Target, a BspA family leucine-rich repeat surface protein from Brachyspira: MKKYKPATKEELKELVFKDGIKLDCVDTSLITDMSYLFHESKRKDFEGIEDWDVSNVENMCRMFDDCKKFDQPLNSWNVSNVNYMSCMFLSAESFNQPLDKWNTKKVTNIEFMFKYAEKFDHYESLEHWNLDKLKDITLICDDENKLHTRLKVYMQAFYPKED

Starting minibinder: MSLVEKVLELAEEAFEKDEDLSEAFEEYKEELYEEFEEALESRFSPNKLARKYKEIVAEFLVRNVEDMGEVRELKEKVYEEMKKLVFEEYKKQ

A model of the two together, with the target as the first chain:
């Protein structure tokens, strides 16, 4: 049984910033906005976050920005309502988990998503993503050569070669 | 004015309504100048140069602006004007 069920983004943020709060004790099902949630967090232990109910979340912008030790599997998350993933793993230097099961059908923004995520090497996951609504992929990663064919073609369409 | 000086002036005008951003821009102006010059010296096509200029601005904004809606708005506003300047410059030879 979950001990905590925050109703707002602010309540959730206050809760996860408290010392000694275990993430597997938090029912996140009411939350629609997780933007900036762990930005500037000193938390080292993210165990249990993989089981969070994020099915109603619409915004994950900067959620793990600068979380240098974060490396939890997130493939079980239902992200089907998320629109914004900008900077989600910006400077998440240890993050290296597959994301190929994510249903990205509503995602419009992934700019900076893996910028400075130095260990991330699951770019093949993005080949499985539905990017039909994508509007911005600016600086998604440090080295575009790591991107697989589908995303490279998309980026070339945004920046066509000189005629 | 040189292309890079025009691009910097355009960015300065776009950022002036946000005092904290304007202050950061003045602090990093020489670094931005060098980045724009380095991109120009790389002899990219006009499309690739405009893209590099957009990326330089976007990276500056993401380091200095927390609100991603503001980052998106400013990055695209500046990019559209910078693209025009780049293509005008390439037509001059």
């Amino acid at each position: 049984m979950k001990k905590y069920k925050p109703a707002t983004k602010e309540e959730l943020k206050e809760l996860v910033f408290k010392d000694g709060i275990k993430l597997d004790c938090v029912d996140t099902s009411l939350i629609t906005d997780m933007s900036y949630l762990f930005h500037e967090s000193k938390r080292k232990d993210f165990e249990g976050i993989e089981d969070w109910d994020v099915s109603n979340v619409e915004n994950m912008c900067r959620m793990f920005d600068d979380c240098k030790k974060f490396d939890q599997p997130l493939n079980s998350w239902n992200v089907s309502n998320v629109n914004y993933m900008s900077c989600m793993f910006l400077s998440a230097e240890s993050f290296n988990q597959p994301l190929d099961k994510w249903n990205t059908k509503k995602v419009t923004n992934i700019e900076f998503m893996f910028k400075y995520a130095e260990k991330f090497d699951h770019y093949e996951s993005l080949e499985h993503w539905n990017l039909d609504k994508l509007k911005d992929i600016t600086l998604i990663c440090d080295d575009e050569n790591k991107l697989h064919t589908r995303l490279k073609v998309y980026m070339q369409a945004f920046y066509p070669k000189e005629d | 004015m040189s292309l890079v000086e025009k691009v910097l002036e355009l960015a300065e005008e776009a950022f002036e309504k946000d005092e904290d951003l304007s202050e950061a821009f003045e602090e990093y102006k020489e670094e931005l100048y060098e980045e724009f010059e380095e991109a120009l010296e790389s002899r990219f096509s006009p499309n690739k140069l405009a893209r590099k200029y957009k990326e330089i601005v976007a990276e500056f904004l993401v380091r200095n602006v927390e609100d991603m809606g503001e980052v998106r708005e400013l990055k695209e506003k500046v990019y559209e004007e910078m693209k025009k300047l780049v293509f005008e410059e390439y037509k001059k030879q």

The site is built from target loops. The binder's third helix runs past target F112, Y116, L139 and Y159, the following loop meets target Y36 and R62, and the fourth helix faces target C61, C87, E111 and D136. Edits always name binder residues, and each round is judged against the incumbent, the best design so far. All structures and binding effects here are computed rather than measured, and may be mistaken.

The first round makes P46→K and N47→K, which leave predicted affinity about unchanged. Binder P46 rests against target E162 and N47 hydrogen-bonds to the backbone of target P160, whereas neither lysine finds a lasting partner. These contacts appear dispensable here, and the starting design remains the incumbent.

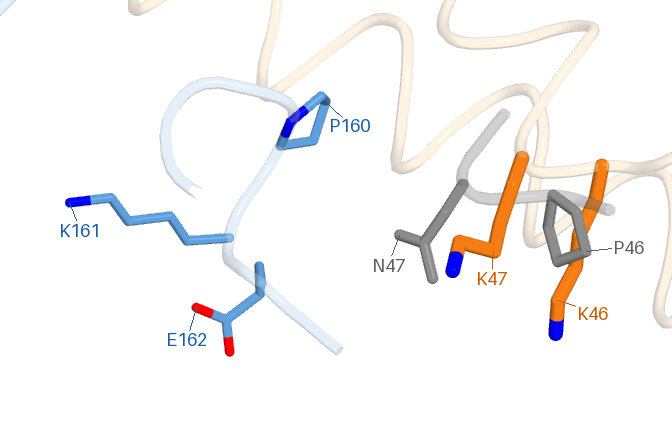
P46→K and N47→K near target P160, K161 and E162, with old side chains gray, new ones orange and target residues blue. Dashes in these pictures mark polar contacts in a single prediction; only those that persist from model to model count as bonds in the text.

Consider E66→R with R72→H, which tend to leave modelled binding alone. Arginine 66 keeps the backbone hydrogen bond to target Y36 and adds one to target R62, but trades a like-charge neighbor, target E40, for another, K13. Histidine 72 loses the bond to target S86 and holds target E111 by a hydrogen bond, while binder K75 takes over the salt bridge, perhaps compensating. Neither edit is kept.

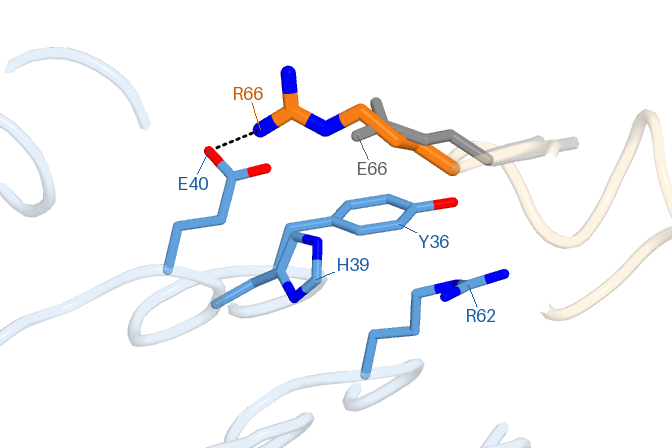
E66→R beside target Y36, H39, E40 and R62.

Compared with the incumbent, the binder carrying V62→T and K75→L shows a large predicted loss of affinity. No reliable complex emerges, so only the old contacts offer clues. Threonine puts a hydroxyl where valine meets the ring of target F112, and leucine cannot replace the salt bridge from K75 to target D136. Either change could be responsible.

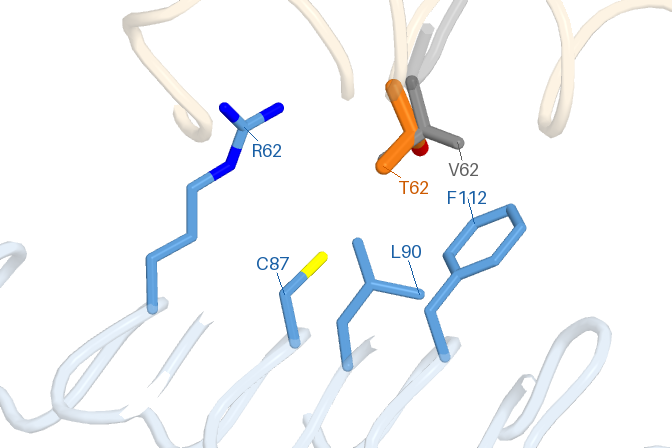
V62→T among target R62, C87, L90 and F112.

Next come E59→R and R72→Q, with a steep computed loss and no dependable placement of the binder. In the incumbent, E59 hydrogen-bonds to target Y116, and R72 engages target S86 and E111. The edits reverse one charge and remove another. Since the variant with histidine at 72 holds up, the reversal is a plausible suspect, though it is not isolated.

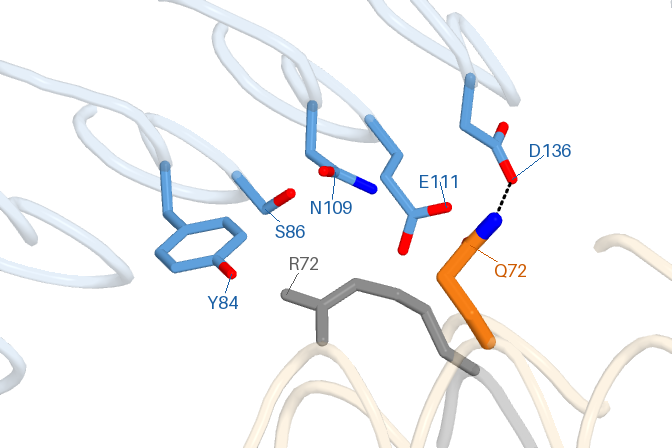
R72→Q near target S86, N109, E111 and D136.

With V62→S and M68→S, predicted binding falls sharply. Binder M68, on the fourth helix, lies against target C61, C87, E111 and F112, and V62 also covers F112. The variant's position is uncertain, but two small polar serines would probably leave this largely nonpolar patch unfilled.

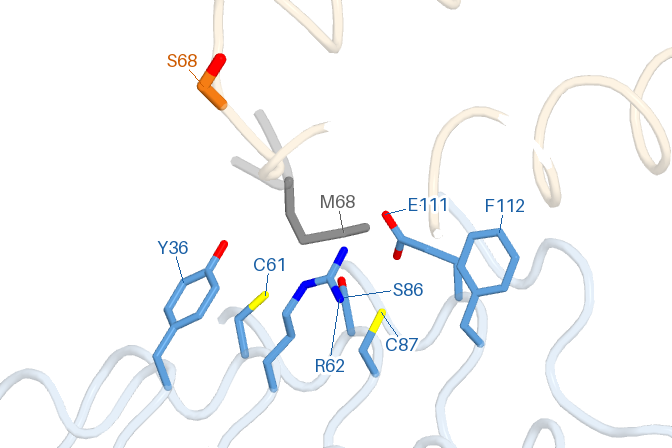
M68→S, laid onto the earlier design's pose, among target C61, C87, E111 and F112.

A58→F and V62→Y together lower predicted affinity, again without a trustworthy arrangement of the two chains. The original alanine and valine, a turn apart on the third helix, both touch target F112. Aromatic rings can pair well, but two added here may crowd a surface that is already close.

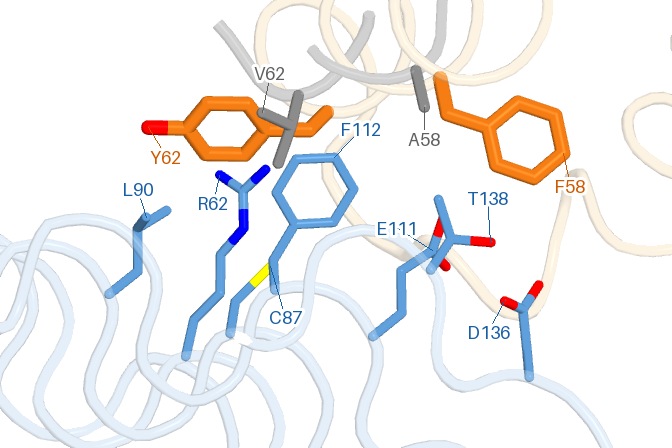
A58→F and V62→Y near target L90, E111, F112 and T138.

Consider K54→Y with E55→N, which improve modelled binding. Lysine 54 has no regular partner, whereas tyrosine lies against target T138 and Y159 and hydrogen-bonds to T138. Asparagine 55 preserves the contact with target L139, bonds to target Y159 and removes a negative charge near target E144. Elsewhere, binder E59 gains a salt bridge to target K115. Added surface contact and relieved repulsion could both contribute, and this design becomes the incumbent.

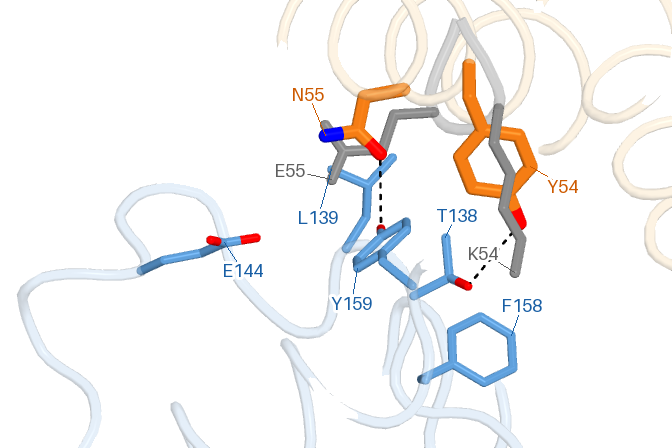
K54→Y and E55→N beside target T138, L139, E144 and Y159.

Relative to this incumbent, the binder with A58→R and D67→M suffers a large drop in predicted affinity and has no well-defined docking position. Loop residue D67 only grazes target Y36, while A58 sits directly against target F112. A long, charged arginine seems a poor fit for that close nonpolar contact, although the methionine may share the blame.

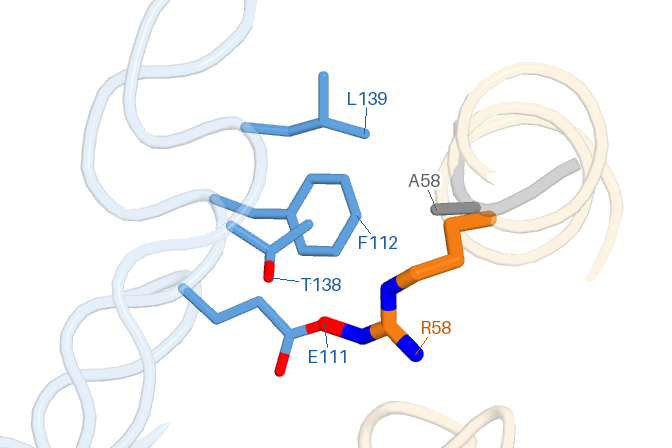
A58→R near target E111, F112, T138 and L139.

For R51→F and E66→R, the computed consequence is a heavy loss, with no credible complex to inspect. Binder R51 starts out against target Y159 and salt-bridged to target E144, a pairing phenylalanine cannot make. Replacing E66 removes the side chain that now hydrogen-bonds to target H39. Arginine 66 is tolerated in round two, which points toward position 51, but the background differs.

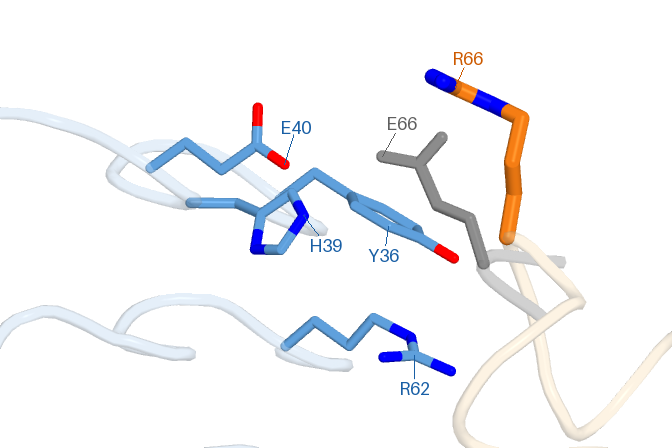
E66→R in the loop facing target Y36, H39, E40 and R62.

Expected binding goes far down with A58→V and M68→R, and the binder's placement is unresolved. Valine adds a branched side chain against target F112. Arginine brings positive charge into the methionine's niche, which includes target C61, C87 and the likewise positive R62. Crowding and an unfavorably buried charge are both possible causes.

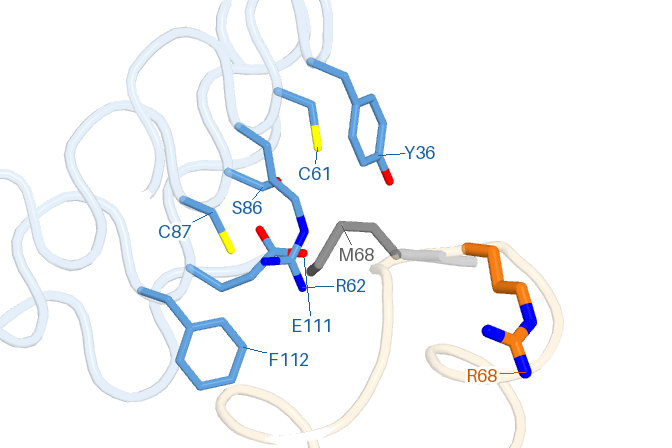
M68→R, laid onto the earlier design's pose, among target C61, R62, C87 and F112.

The edits Y54→K and E76→S reduce predicted affinity. Position 76 has no stable target contact before or after. The restored lysine 54 merely brushes target T138, giving up the tyrosine's hydrogen bond and its contact with target Y159, and binder N55 loses its own bond to Y159. This suggests that tyrosine supplies part of the gain in round seven, so Y54 stays.

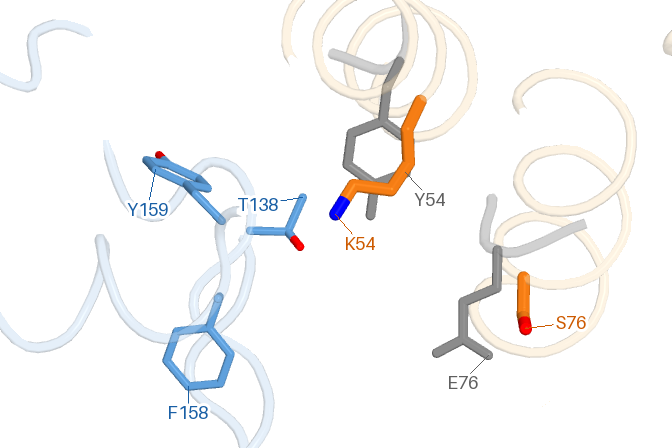
Y54→K and E76→S, with target T138, F158 and Y159.

Take R63→T with Y79→L, which leave modelled binding much as it is. Threonine scarcely reaches target Y116, where arginine rests, and binder V62 loses its backbone bond to target R62. Leucine meets target P160 as tyrosine does, so that contact apparently needs no aromatic ring. The incumbent stands.

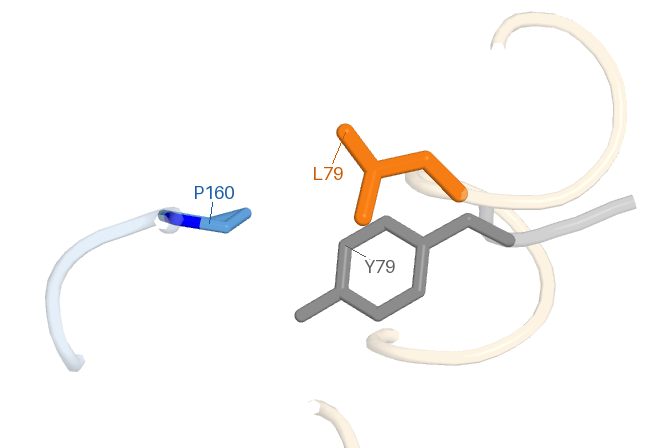
Y79→L beside target P160.

Against the incumbent, the binder carrying N47→Q and E66→P shows a severe predicted loss. Glutamine still touches target E162 but lacks the asparagine's hydrogen bonds to target K161 and D163. Proline keeps the backbone bond to target Y36 and loses the bonds to target R62 and H39. The salt bridge from binder E59 to target K115 also disappears. Proline's constrained backbone may distort the loop, though the glutamine's share is unknown.

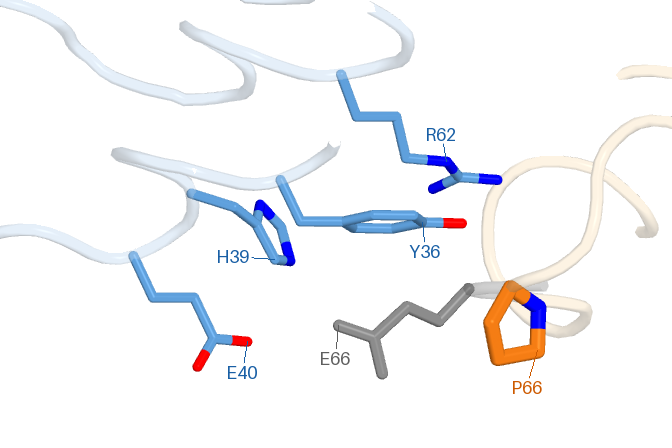
E66→P near target Y36, H39, E40 and R62.

A50→L with E66→V brings a computed gain. Leucine just reaches target P160, where alanine has no steady partner. Valine preserves both backbone bonds, to target Y36 and R62, and still leans on the Y36 ring, while removing the negative charge near target E40. That relief may outweigh the hydrogen bonds lost from binder positions 66, 54 and 62. Both edits are carried forward.

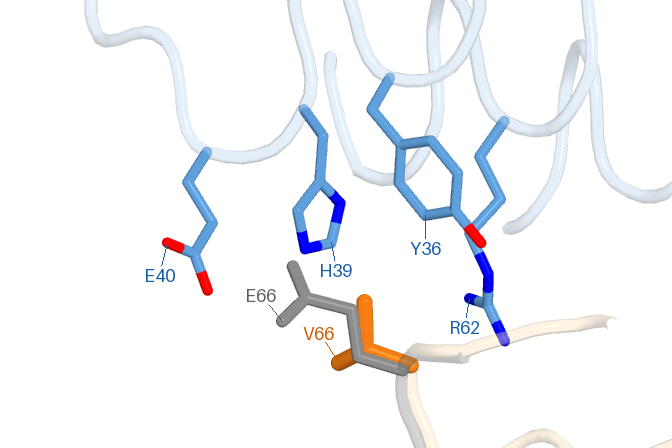
E66→V against target Y36, with H39, E40 and R62 nearby.

With A58→G and Y79→V, predicted binding goes up. Glycine only skims target F112 and L139, and valine maintains the contact with target P160. Binder Y54 regains its hydrogen bond to target T138 and now touches L139, although binder E59 loses its bond to target Y116. Glycine usually destabilizes a helix, but here it may let the helix settle closer, consistent with the losses in every variant that enlarges position 58. The pair enters the incumbent, with the credit unassigned.

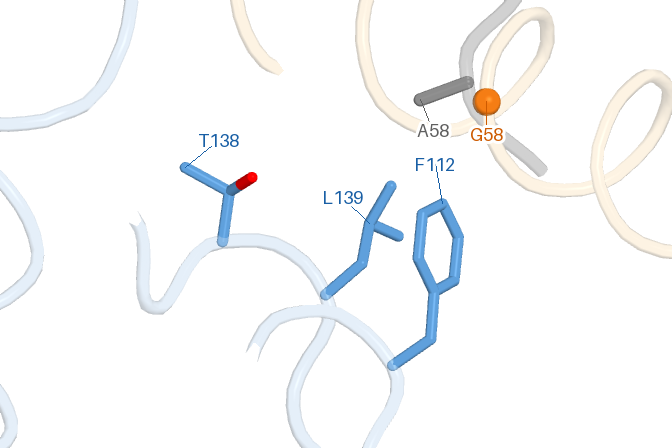
A58→G facing target F112, T138 and L139.

F36→L and S42→E, both on the binder's second helix, cut predicted affinity drastically and leave no convincing complex. Neither original residue has a persistent target contact, so the interface does not explain the result. A disturbance of the binder's own fold is one possibility.

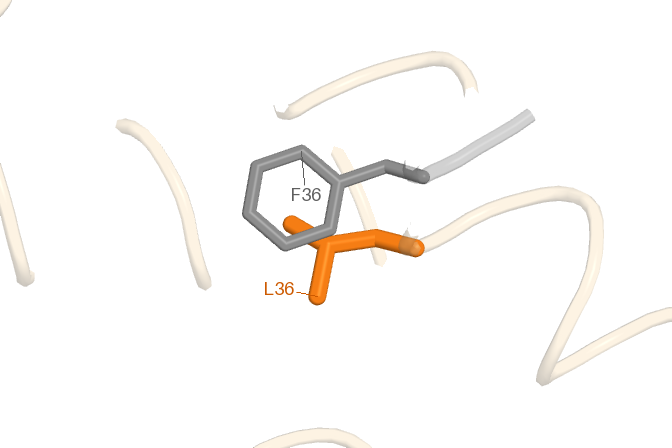
F36→L in the binder, with no target residue close enough to draw.

Consider V66→R with F87→R, which worsen modelled binding. Arginine 66 retains the loop's backbone bonds and forms a salt bridge with target E40, but also approaches the positive target K13. Arginine 87 exchanges phenylalanine's surface contact with target E162 for a hydrogen bond to its backbone. Binder Y54 slips off target L139, and binder K83 loses its bond to target K161. The new polar contacts apparently fail to repay these costs, and neither edit is kept.

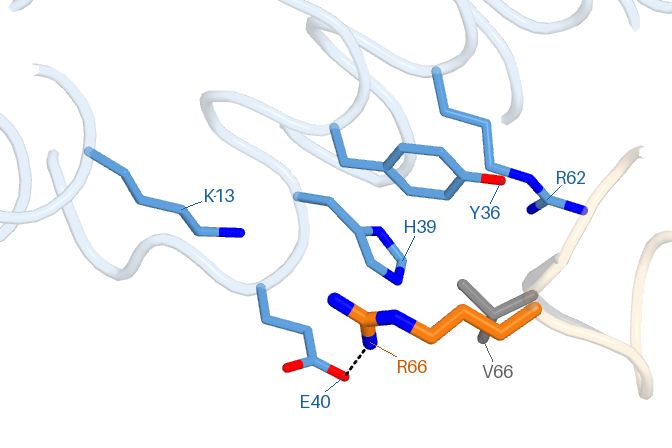
V66→R among target K13, Y36, H39, E40 and R62.

The best design overall is the one from round fifteen, carrying A50→L, K54→Y, E55→N, A58→G, E66→V and Y79→V. Its modelled interface is well defined, and it is predicted to bind far better than the start.

Final sequence: MSLVEKVLELAEEAFEKDEDLSEAFEEYKEELYEEFEEALESRFSPNKLLRKYYNIVGEFLVRNVVDMGEVRELKEKVVEEMKKLVFEEYKKQ

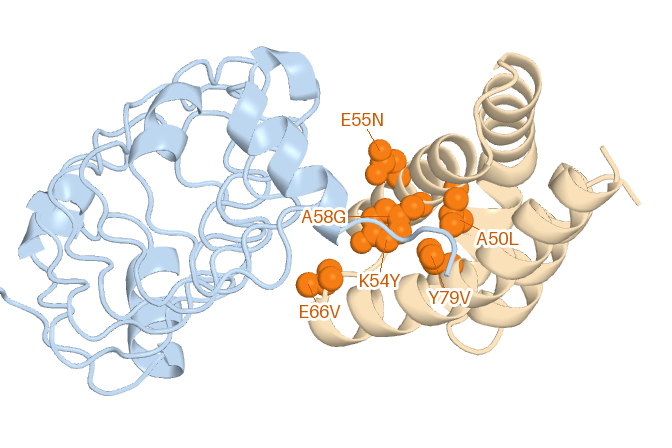
The final complex, with the target pale blue, the binder pale orange and side chains that differ from the start as orange spheres.

The predictions favor a close, largely nonpolar fit around target F112, with glycine at binder position 58, valine at 62 and methionine at 68, the last also covering target C61 and C87. Beside this, tyrosine 54 and neutral asparagine 55 combine surface contact with hydrogen bonding around target T138, L139 and Y159. Aliphatic residues at 50 and 79 suit target P160. In the binder's loop, uncharged valine 66 suits target Y36 while the backbone stays bonded to Y36 and R62.

The favored design also retains binder R51 against target Q156 and Y159, and salt bridges from binder E59, R72 and K75 to target K115, E111 and D136, respectively. Binder N47, K83 and F87 hold the target's tail at K161 and E162. Because the edits come in pairs, the cautions are provisional, but the predictions argue against bulk at 58, polar replacements at 62 or 68, proline at 66, charge reversal at 59, and assuming that the second helix can be changed freely.